# Substitutions in an antibody Fv against YrkI

The target is YrkI, a putative sulfur carrier protein from Bacillus subtilis. The binding site spans two helices and their neighbouring loops, where a hydrophobic patch is bordered by acidic and basic side chains.

Target sequence: MKSDKVLDAKGLACPMPIVRTKKAMNELESGQILEVHATDKGAKNDLTAWSKSGGHDLLEQTDEGDILKFWIQKG

Starting Fv: VH: QVQLVQSGAEVKKPGSSVKVSCKASGYQNVFDLISWVRQAPGQGLEWMGRIFPFTDRINYAQKFQGRVTITADKSTSTAYMELSSLRSEDTAVYYCAREEFYDDDDPKNEYWGQGTTVTVSS VL: QSVLTQPPSASGTPGQRVTISCSGSSSKFRIPDVNWYQQLPGTAPKLLIYDDTNRPRGVPDRFSGSKSGTSASLAISGLQSEDEADYYCAAWDHRLSEEVFGGGIKLTVL

Predicted starting complex, target first:
């Protein structure tokens, strides 16, 4: 899936993937897509919850080996 | 700024349980981690576990797995640590600590409660 | 299980620079991101350094952290009498998903 920005959050422990995602999303305009890469397995639940509560759309999430990838559209 | 106020000192008998509370007051951010650390008399710091209240994600130190329960009530800004099957070696000061996360450009802040003395004696 | 080792004590004189060490359980163990804590007598610990080198708001820059492979260091420059305290390193054990504290080091200011 295409994205407007890629955030590398690999190697970061809770809650840093969600903190960095919030910051990166603030740099985007409504409708743009942020792609997030993380290795913290709990980030799936964290980013899903954050996207919902923040009015964003988690469009796709994949597991590619040890790397979790997220495509989140800014609401 | 955040202040953490813990519940008062407790004297417990072996085999019982203790539940320590940690209430945050003041300004708070959206994301926090709440950890529990104890210190036996004359000893070092010992990590017990933590909770991420936003998603209720919990980690326990292996040493305490099965005896410790950590919870948080977001509506009252209060975290709890319950330790069961108490023994004399559980006599310690129990601290809560709160890490607050704003964004990665801001310095991280960490606040500690005043400590709760738990004495386990027959 | 991961272990962080600190010498039991260190000393320095006012105005000098002292370095306090923290090492992994073996020469091949790389220490993950390290936090440093100061504990004054009768008080709760205070975070001095997080993620190896970062200072929280209000911690003066005379406190600095560094890491080299299997060990981490806390340096205190311009040593003051109020720096006499216990110092703990701590790191997250990614394998066990738990925090590990070093045994602590008592710093005496002579």
């Amino acid at each position: 899936m295409k994205s407007d920005k890629v955030l590398d959050a690999k190697g970061l422990a809770c809650p840093m993937p969600i903190v960095r995602t919030k910051k990166a999303m603030n740099e985007l305009e409504s409708g743009q897509i942020l792609e997030v890469h993380a290795t913290d397995k709990g980030a799936k639940n964290d980013l899903t919850a954050w996207s919902k509560s923040g009015g964003h759309d988690l469009l796709e999430q994949t597991d590619e080996g040890d790397i979790l990838k997220f495509w989140i559209q800014k609401g | 700024q955040v202040q953490l106020v813990q519940s008062g000192a407790e004297v417990k008998k072996p085999g019982s349980s203790v539940k320590v509370s940690c209430k945050a007051s003041g300004y708070q951010n959206v994301f926090d981690l709440i950890s529990w650390v104890r210190q036996a008399p004359g000893q070092g710091l010992e990590w017990m576990g933590r909770i991420f209240p936003f998603t209720d994600r919990i980690n326990y130190a292996q040493k305490f797995q099965g005896r410790v329960t950590i919870t948080a009530d977001k509506s009252t800004s209060t975290a709890y640590m319950e330790l069961s099957s108490l023994r004399s070696e559980d006599t310690a000061v129990y601290y809560c600590a709160r890490e607050e996360f704003y964004d990665d450009d801001d310095p991280k802040n960490e606040y500690w409660g005043q400590g709760t003395t738990v004495t386990v004696s027959s | 299980q991961s272990v962080l080792t600190q010498p039991p004590s260190a000393s320095g004189t006012p105005g000098q620079r002292v370095t306090i060490s923290c090492s992994g359980s073996s020469s091949k163990f790389r220490i993950p991101d390290v936090n440093w804590y100061q504990q004054l007598p009768g008080t709760a610990p205070k975070l001095l350094i997080y993620d190896d080198t970062n200072r929280p708001r209000g911690v003066p820059d005379r406190f600095s952290g560094s890491k080299s492979g299997t060990s981490a260091s806390l340096a205190i420059s311009g040593l003051q009498s109020e720096d006499e305290a216990d110092y703990y390193c701590a790191a997250w054990d990614h394998r066990l998903s738990e925090e590990v504290f070093g045994g602590g080091i008592k710093l005496t200011v002579l």

Every structure and outcome here is computed by a predictive model, and no binding has been measured. Antibody residues are marked HC (heavy chain) or LC (light chain), and unmarked residues belong to the target. Numbering runs sequentially along each chain.

At the start, HC Phe31, HC Leu33, HC Phe52, HC Phe54 and HC Phe101 cover the patch around Cys14, Pro15, Ile18 and Trp50. HC Arg57 forms salt bridges with Asp40 and Asp46, while aspartates in CDR-H3 meet Arg20 and Lys23. Each mutant is compared with the parent sequence, meaning the best design so far.

## HC Asp32→Arg + Phe54→Leu + Thr55→Ser + Asp106→Gly

Predicted affinity falls sharply. In the parent sequence, HC Phe54 rests on Ile18, Ala49 and Trp50, and HC Thr55 hydrogen-bonds to Asp46, while neither replaced aspartate holds a steady contact. The mutant cannot be placed reliably, so contacts cannot explain the loss.

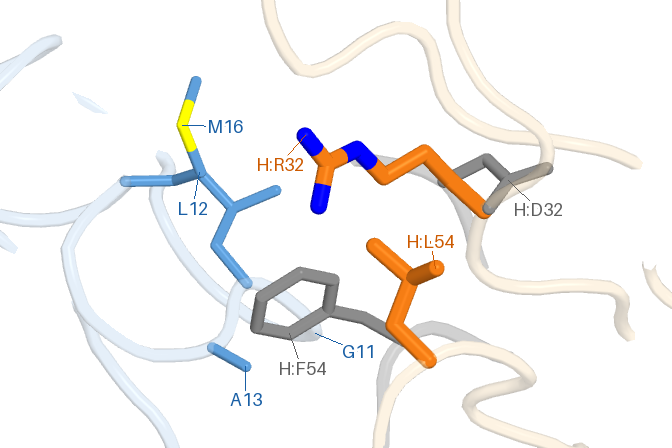
HC Phe54→Leu + Asp32→Arg with target Gly11, Leu12, Ala13 and Met16, the old binder overlaid on the new pose (old side chains gray, new orange, target blue). In every panel, a dashed line is a polar contact in that particular model; the discussion ignores those that don't recur across predictions.

## HC Asp104→Glu

This mutant is predicted to bind more weakly. In CDR-H3, the aspartate pairs with both Arg20 and Lys23, whereas glutamate keeps only Arg20, and some packing on Cys14 and Val19 disappears elsewhere. The charge is unchanged, so the extra length probably fits poorly.

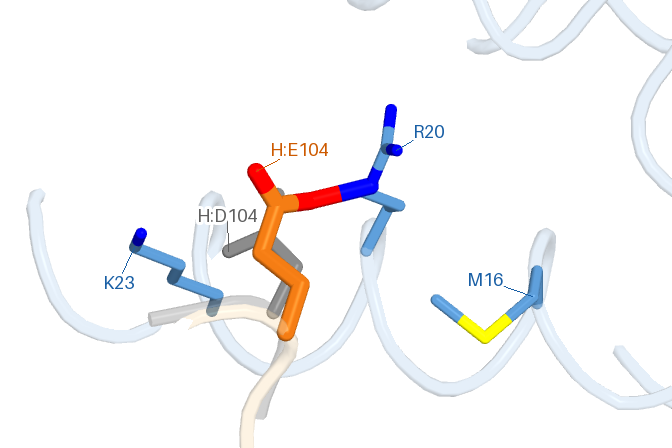
HC Asp104→Glu with target Met16, Arg20 and Lys23.

## HC Leu33→Ile + Phe54→Leu + Thr55→Ser + Asp104→Lys

Predicted affinity is lower. HC Ile33 and HC Ser55 preserve the old contacts, but HC Leu54 reaches only Trp50. HC Lys104 trades the salt bridges for a positive charge beside Arg20, and HC Asp105 releases Lys23. Repulsion is a plausible contributor, though it is not tested separately.

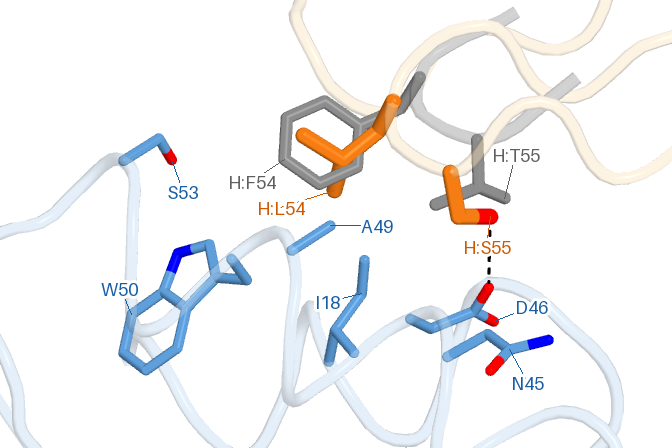
HC Phe54→Leu + Thr55→Ser with target Ile18, Asp46 and Trp50.

## HC Arg57→His + Asp103→Ala + Asp104→Glu + LC Pro32→Ile

The mutant scores far below the parent sequence. HC His57 replaces the salt bridges to Asp40 and Asp46 with a hydrogen bond to Asp46. HC Ala103 leaves Lys23, HC Glu104 bridges only to Arg20, and LC Ile32 makes no lasting contact. HC Leu33 also lifts off Cys14 and Pro15. The glutamate, unfavorable alone, may account for part of the drop.

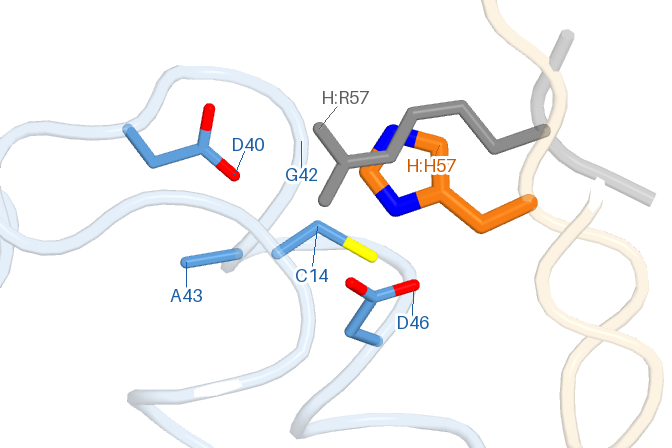
HC Arg57→His with target Cys14, Asp40 and Asp46.

## HC Phe31→Ile + Phe52→Arg + Arg57→Gly + Phe101→Tyr

The predicted effect is strongly negative, and no trustworthy pose emerges. The substitutions remove the rings covering Ile18, Trp50 and Cys14, along with the arginine that pairs with the acidic edge, and add a hydroxyl to the ring on Met16. Disturbing so many contacts together may be more than the interface tolerates.

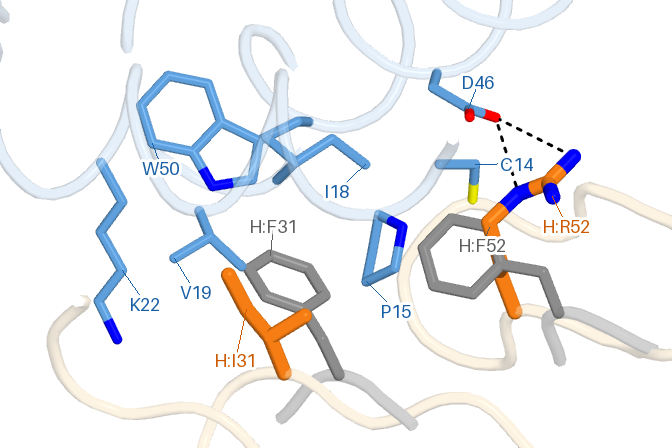
HC Phe52→Arg + Phe31→Ile with target Cys14, Ile18, Asp46 and Trp50.

## HC Val30→Glu + Thr55→Ser + Arg57→His + LC His94→Leu

Predicted affinity rises, and this mutant becomes the parent sequence. In CDR-H1, HC Glu30 forms a salt bridge with Lys22, where valine had no steady partner. HC Ser55 keeps the hydrogen bond to Asp46 and adds a backbone one to Asn45. HC His57 gives up arginine's salt bridges but lies against Asp46 and hydrogen-bonds to it, while LC Leu94 settles on Gly11. Any of these could contribute.

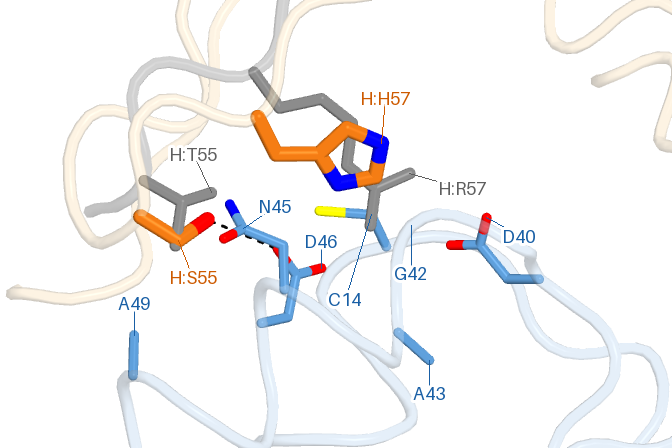
HC Arg57→His + Thr55→Ser with target Cys14, Asn45 and Asp46.

## HC Phe101→Tyr + Asp103→Ala + Asp106→Glu + Glu110→Val

This CDR-H3 mutant is predicted to bind more tightly, and all its substitutions carry forward. HC Tyr101 stays on Pro15 and Met16. HC Ala103 sits against Lys22, whereas the aspartate only grazed Val19, and HC Phe31 gains Val19. The other two positions have no stable contacts, so improved nonpolar packing is a reasonable inference.

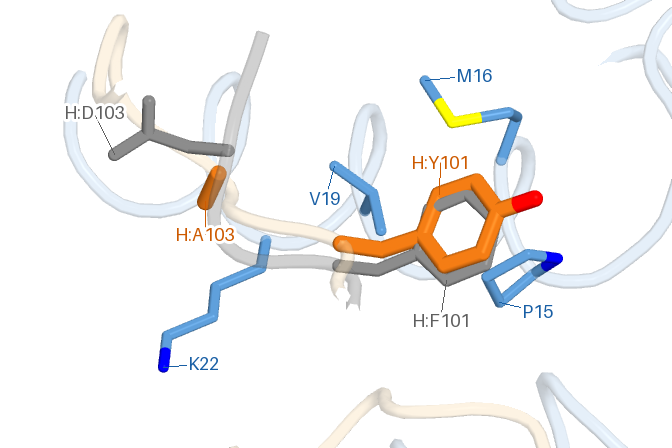
HC Phe101→Tyr + Asp103→Ala with target Pro15, Met16, Val19 and Lys22.

## HC Phe31→Tyr + Ser55→Pro + His57→Asn + Tyr102→Ile

Predicted affinity is much lower, and the pose shifts. HC Tyr31 loses Ile18 and Trp50, while HC Ile102 remains peripheral. Neither HC Pro55, which has no donor, nor HC Asn57 keeps a hydrogen bond to Asp46. The Fv appears to lose hydrophobic and polar anchors together.

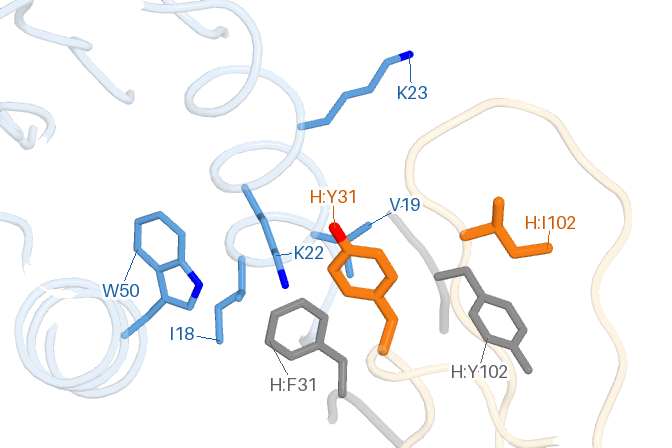
HC Phe31→Tyr + Tyr102→Ile with target Ile18, Val19, Lys22 and Trp50.

## HC Phe54→Leu

Predicted affinity is essentially unchanged, and the parent sequence stays. The smaller CDR-H2 side chain retains Trp50 but gives up Ile18, Ala49 and Ser53. Those contacts may be dispensable, or offset as HC Glu30 hydrogen-bonds to Trp50 and LC Leu94 reaches Ala13.

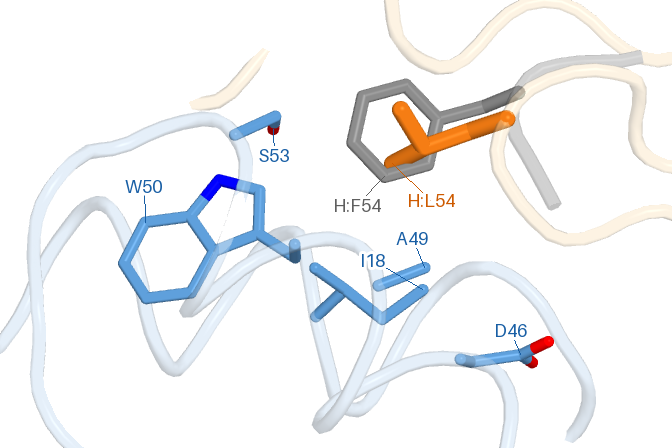
HC Phe54→Leu with target Ile18, Ala49, Trp50 and Ser53.

## HC His57→Arg + Ala103→Ser + Lys108→Leu + LC Ser97→Asp

This combination scores slightly below the parent sequence. HC Arg57 recovers its salt bridges and HC Ser103 adds Lys23, while the other two positions have no steady partners. However, HC Arg50 loses a hydrogen bond to the Cys14 backbone and LC Trp92 leaves Ala13, which may outweigh the gains.

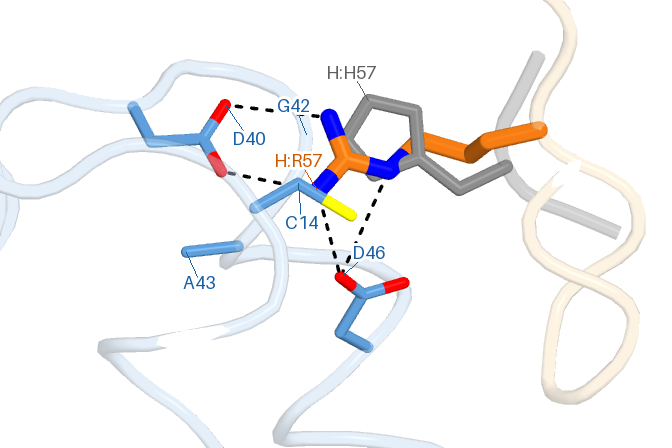
HC His57→Arg with target Cys14, Asp40 and Asp46.

## HC Asp104→Glu + Lys108→Leu

The predicted effect is negative. Neither position engages the target steadily in the parent sequence. HC Glu104 now bridges to Arg20, but HC Phe31 loses Val19 and HC Arg50 loses its bond to Cys14. The longer acid may again unsettle its surroundings, although HC Leu108 could share the blame.

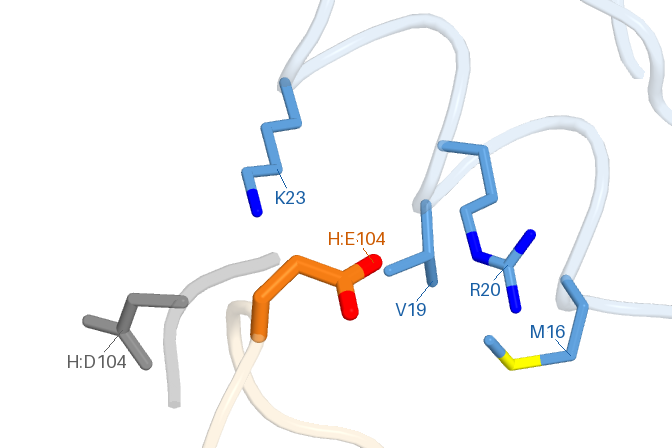
HC Asp104→Glu with target Val19, Arg20 and Lys23.

## HC Phe54→Leu + His57→Arg + Ala103→Asp + LC Asp33→Gly

Predicted affinity falls. HC Arg57 pairs with Asp40 and Asp46, and HC Asp103 with Lys22, while HC Leu54 covers less surface and LC Gly33 makes no steady contact. Meanwhile, HC Leu33, HC Arg50 and LC Trp92 lose interactions with Cys14 or Ala13. Extra salt bridges seem not to compensate for a looser hold on this loop.

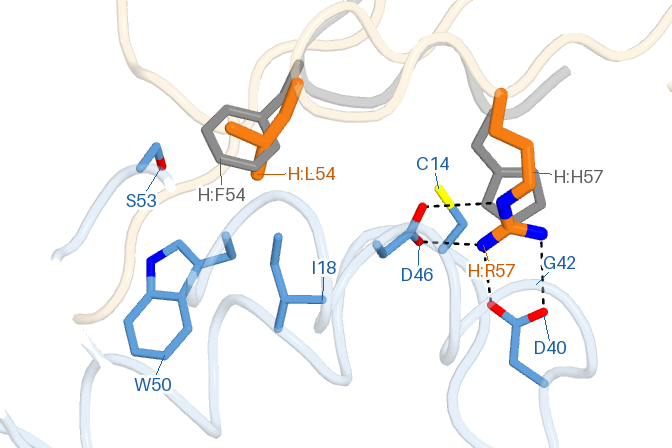
HC His57→Arg + Phe54→Leu with target Cys14, Asp40, Asp46 and Trp50.

## HC Phe31→Trp + Ser55→Asn + Tyr101→Val + Ala103→Leu

The mutant is predicted to bind far more weakly. HC Trp31 loses Val19, which HC Leu103 picks up, and the short HC Val101 misses Met16. HC Asn55 still hydrogen-bonds to Asp46 but no longer nestles against it. Packing also thins at Cys14 and Ile18, suggesting a poorer overall fit.

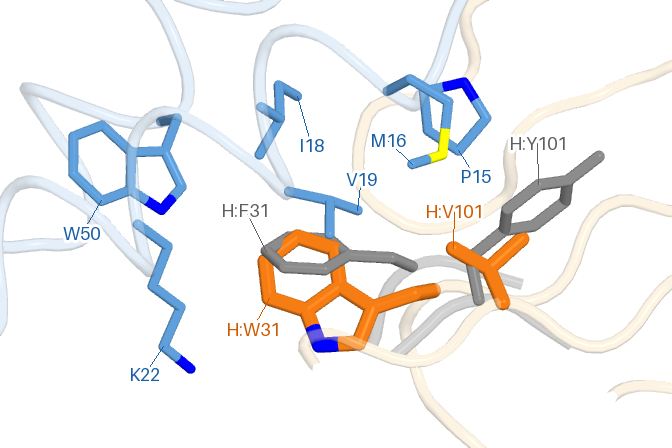
HC Phe31→Trp + Tyr101→Val with target Pro15, Met16, Val19 and Trp50.

## HC Phe54→Leu + His57→Arg + Ala103→Ser + LC Leu96→Phe

Predicted affinity is lower here. HC Arg57 makes its salt bridges and a hydrogen bond to the Gly42 backbone, HC Ser103 stays on Lys22, and LC Phe96 finds no partner. HC Leu54 loses Ala49 and Ser53, and LC Trp92 again leaves Ala13. These mixed changes do not clearly explain the result.

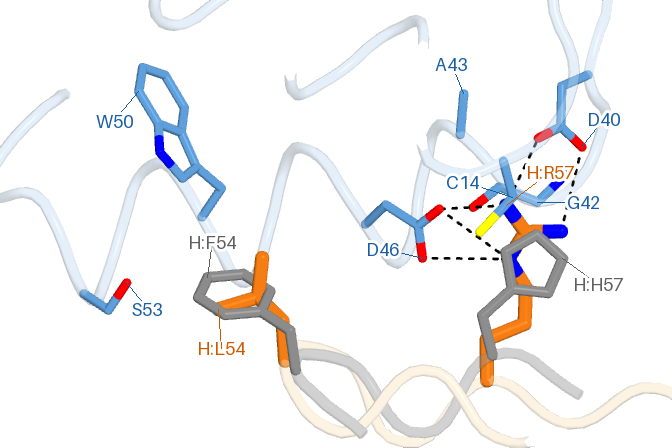
HC His57→Arg + Phe54→Leu with target Asp40, Gly42, Asp46 and Trp50.

## HC Leu33→Ile + Phe54→Leu

The pair scores slightly above the parent sequence and is kept. HC Ile33 holds Pro15 but leaves Cys14, and HC Leu54 retains only Trp50. Because HC Phe54→Leu alone is neutral, the isoleucine probably supplies the gain, by itself or with the leucine. The reduced contacts do not show why.

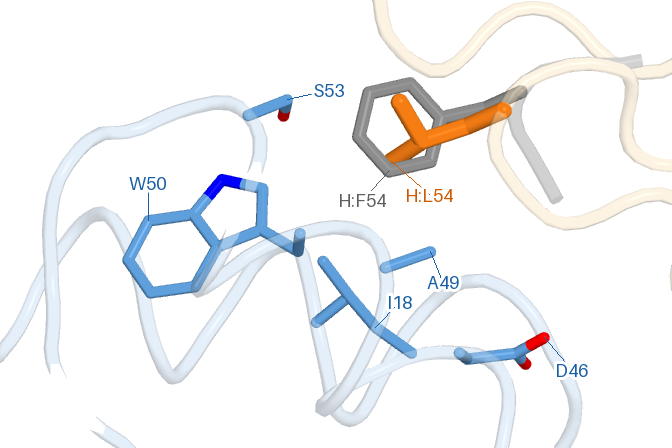
HC Phe54→Leu with target Ile18, Ala49, Trp50 and Ser53.

## HC Phe31→Met + Leu54→Tyr + His57→Phe + LC Leu94→Ser

Predicted affinity falls steeply, and the pose is too uncertain to read. Chemically, HC Phe57 cannot reproduce histidine's hydrogen bond to Asp46, and HC Met31 lacks the ring that spanned Ile18 and Trp50. The other two substitutions put polar groups where leucines met Trp50, Gly11 and Ala13. The cause remains unresolved.

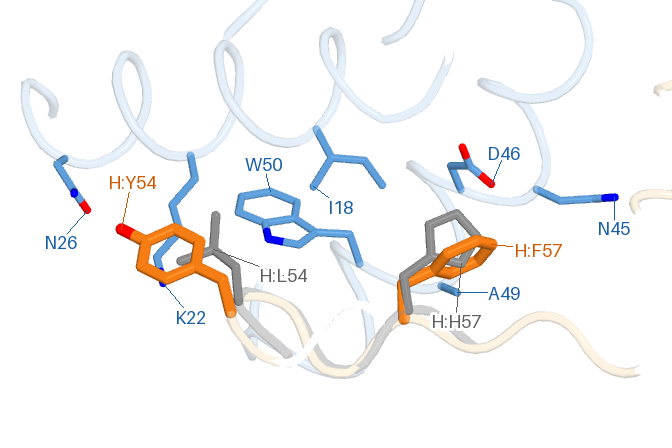
HC His57→Phe + Leu54→Tyr with target Asn45, Asp46 and Trp50, the old binder overlaid on the new pose.

## HC Ile33→Leu + His57→Arg + LC Ile31→Val + Pro32→Ile

This mutant scores below the parent sequence. HC Leu33 regains Cys14, HC Arg57 restores its salt bridges, and LC Ile32 reaches Leu12 and Ala13, while LC Val31 remains unengaged. The added contacts do not explain the decline, though both HC changes undo substitutions kept earlier.

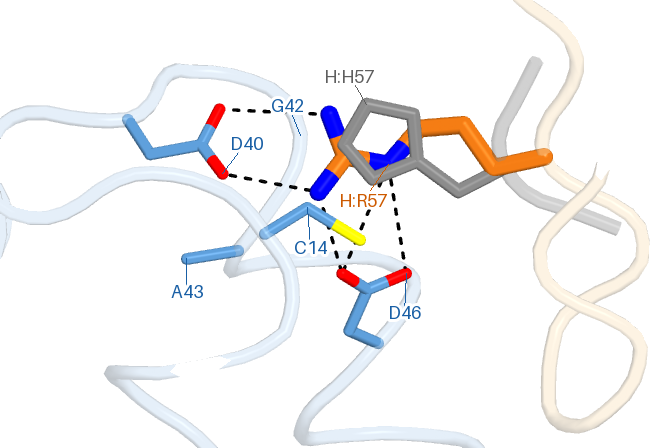
HC His57→Arg with target Cys14, Asp40 and Asp46.

## HC Phe52→Leu

Predicted affinity is slightly higher, and the substitution is kept. In CDR-H2, leucine stays on Cys14 but drops the ring's contacts with Pro15 and Asp46. A smaller nonpolar group may crowd the Asp46 carboxylate less, though the contacts do not establish this.

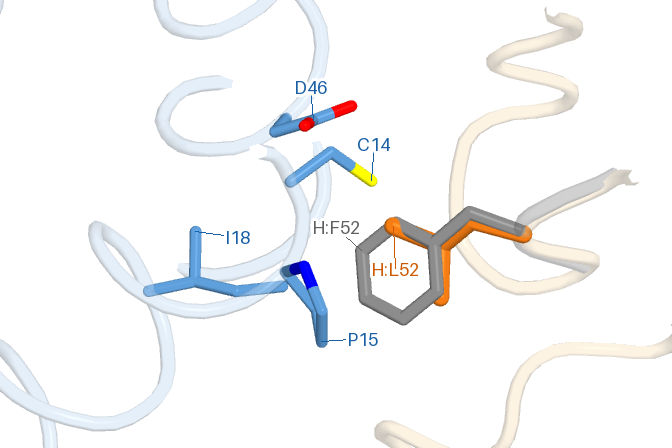
HC Phe52→Leu with target Cys14, Pro15, Ile18 and Asp46.

## The resulting design

Best sequence overall: VH: QVQLVQSGAEVKKPGSSVKVSCKASGYQNEFDIISWVRQAPGQGLEWMGRILPLSDHINYAQKFQGRVTITADKSTSTAYMELSSLRSEDTAVYYCAREEYYADDEPKNVYWGQGTTVTVSS VL: QSVLTQPPSASGTPGQRVTISCSGSSSKFRIPDVNWYQQLPGTAPKLLIYDDTNRPRGVPDRFSGSKSGTSASLAISGLQSEDEADYYCAAWDLRLSEEVFGGGIKLTVL

Its predicted affinity is far higher than that of the starting Fv, and its interface is modelled with confidence. It carries HC Val30→Glu + Leu33→Ile + Phe52→Leu + Phe54→Leu + Thr55→Ser + Arg57→His + Phe101→Tyr + Asp103→Ala + Asp106→Glu + Glu110→Val, together with LC His94→Leu.

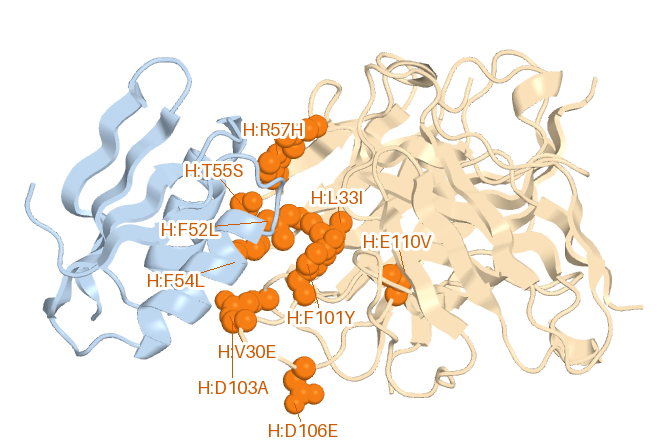
The whole final complex, with the target pale blue, the binder pale orange and side chains that differ from the start as orange spheres.

## What YrkI wants from a binder

On the hydrophobic patch, the predictions favor HC Phe31 across Ile18, Val19, Lys22 and Trp50, and an aromatic ring at HC 101 over Pro15 and Met16. Aliphatic side chains suffice nearby: HC Ile33 on Pro15, HC Leu52 on Cys14 and HC Leu54 on Trp50.

Around the edges, they favor HC Ser55 and HC His57 as hydrogen-bond partners for Asp46, with the acidic HC Glu30 and small HC Ala103 at Lys22. These arrive in groups, so their individual worth is uncertain. HC Arg50 on the Cys14 backbone and LC Trp92 on Ala13 also look worth preserving.

The predictions argue against a longer or positive side chain at HC 104, against replacing HC Phe31, and against returning HC 57 to arginine, although of these only HC Asp104→Glu is tested alone. Extra salt bridges often accompany lower predicted affinity, so judge each one by what happens to the packing and hydrogen bonds around it.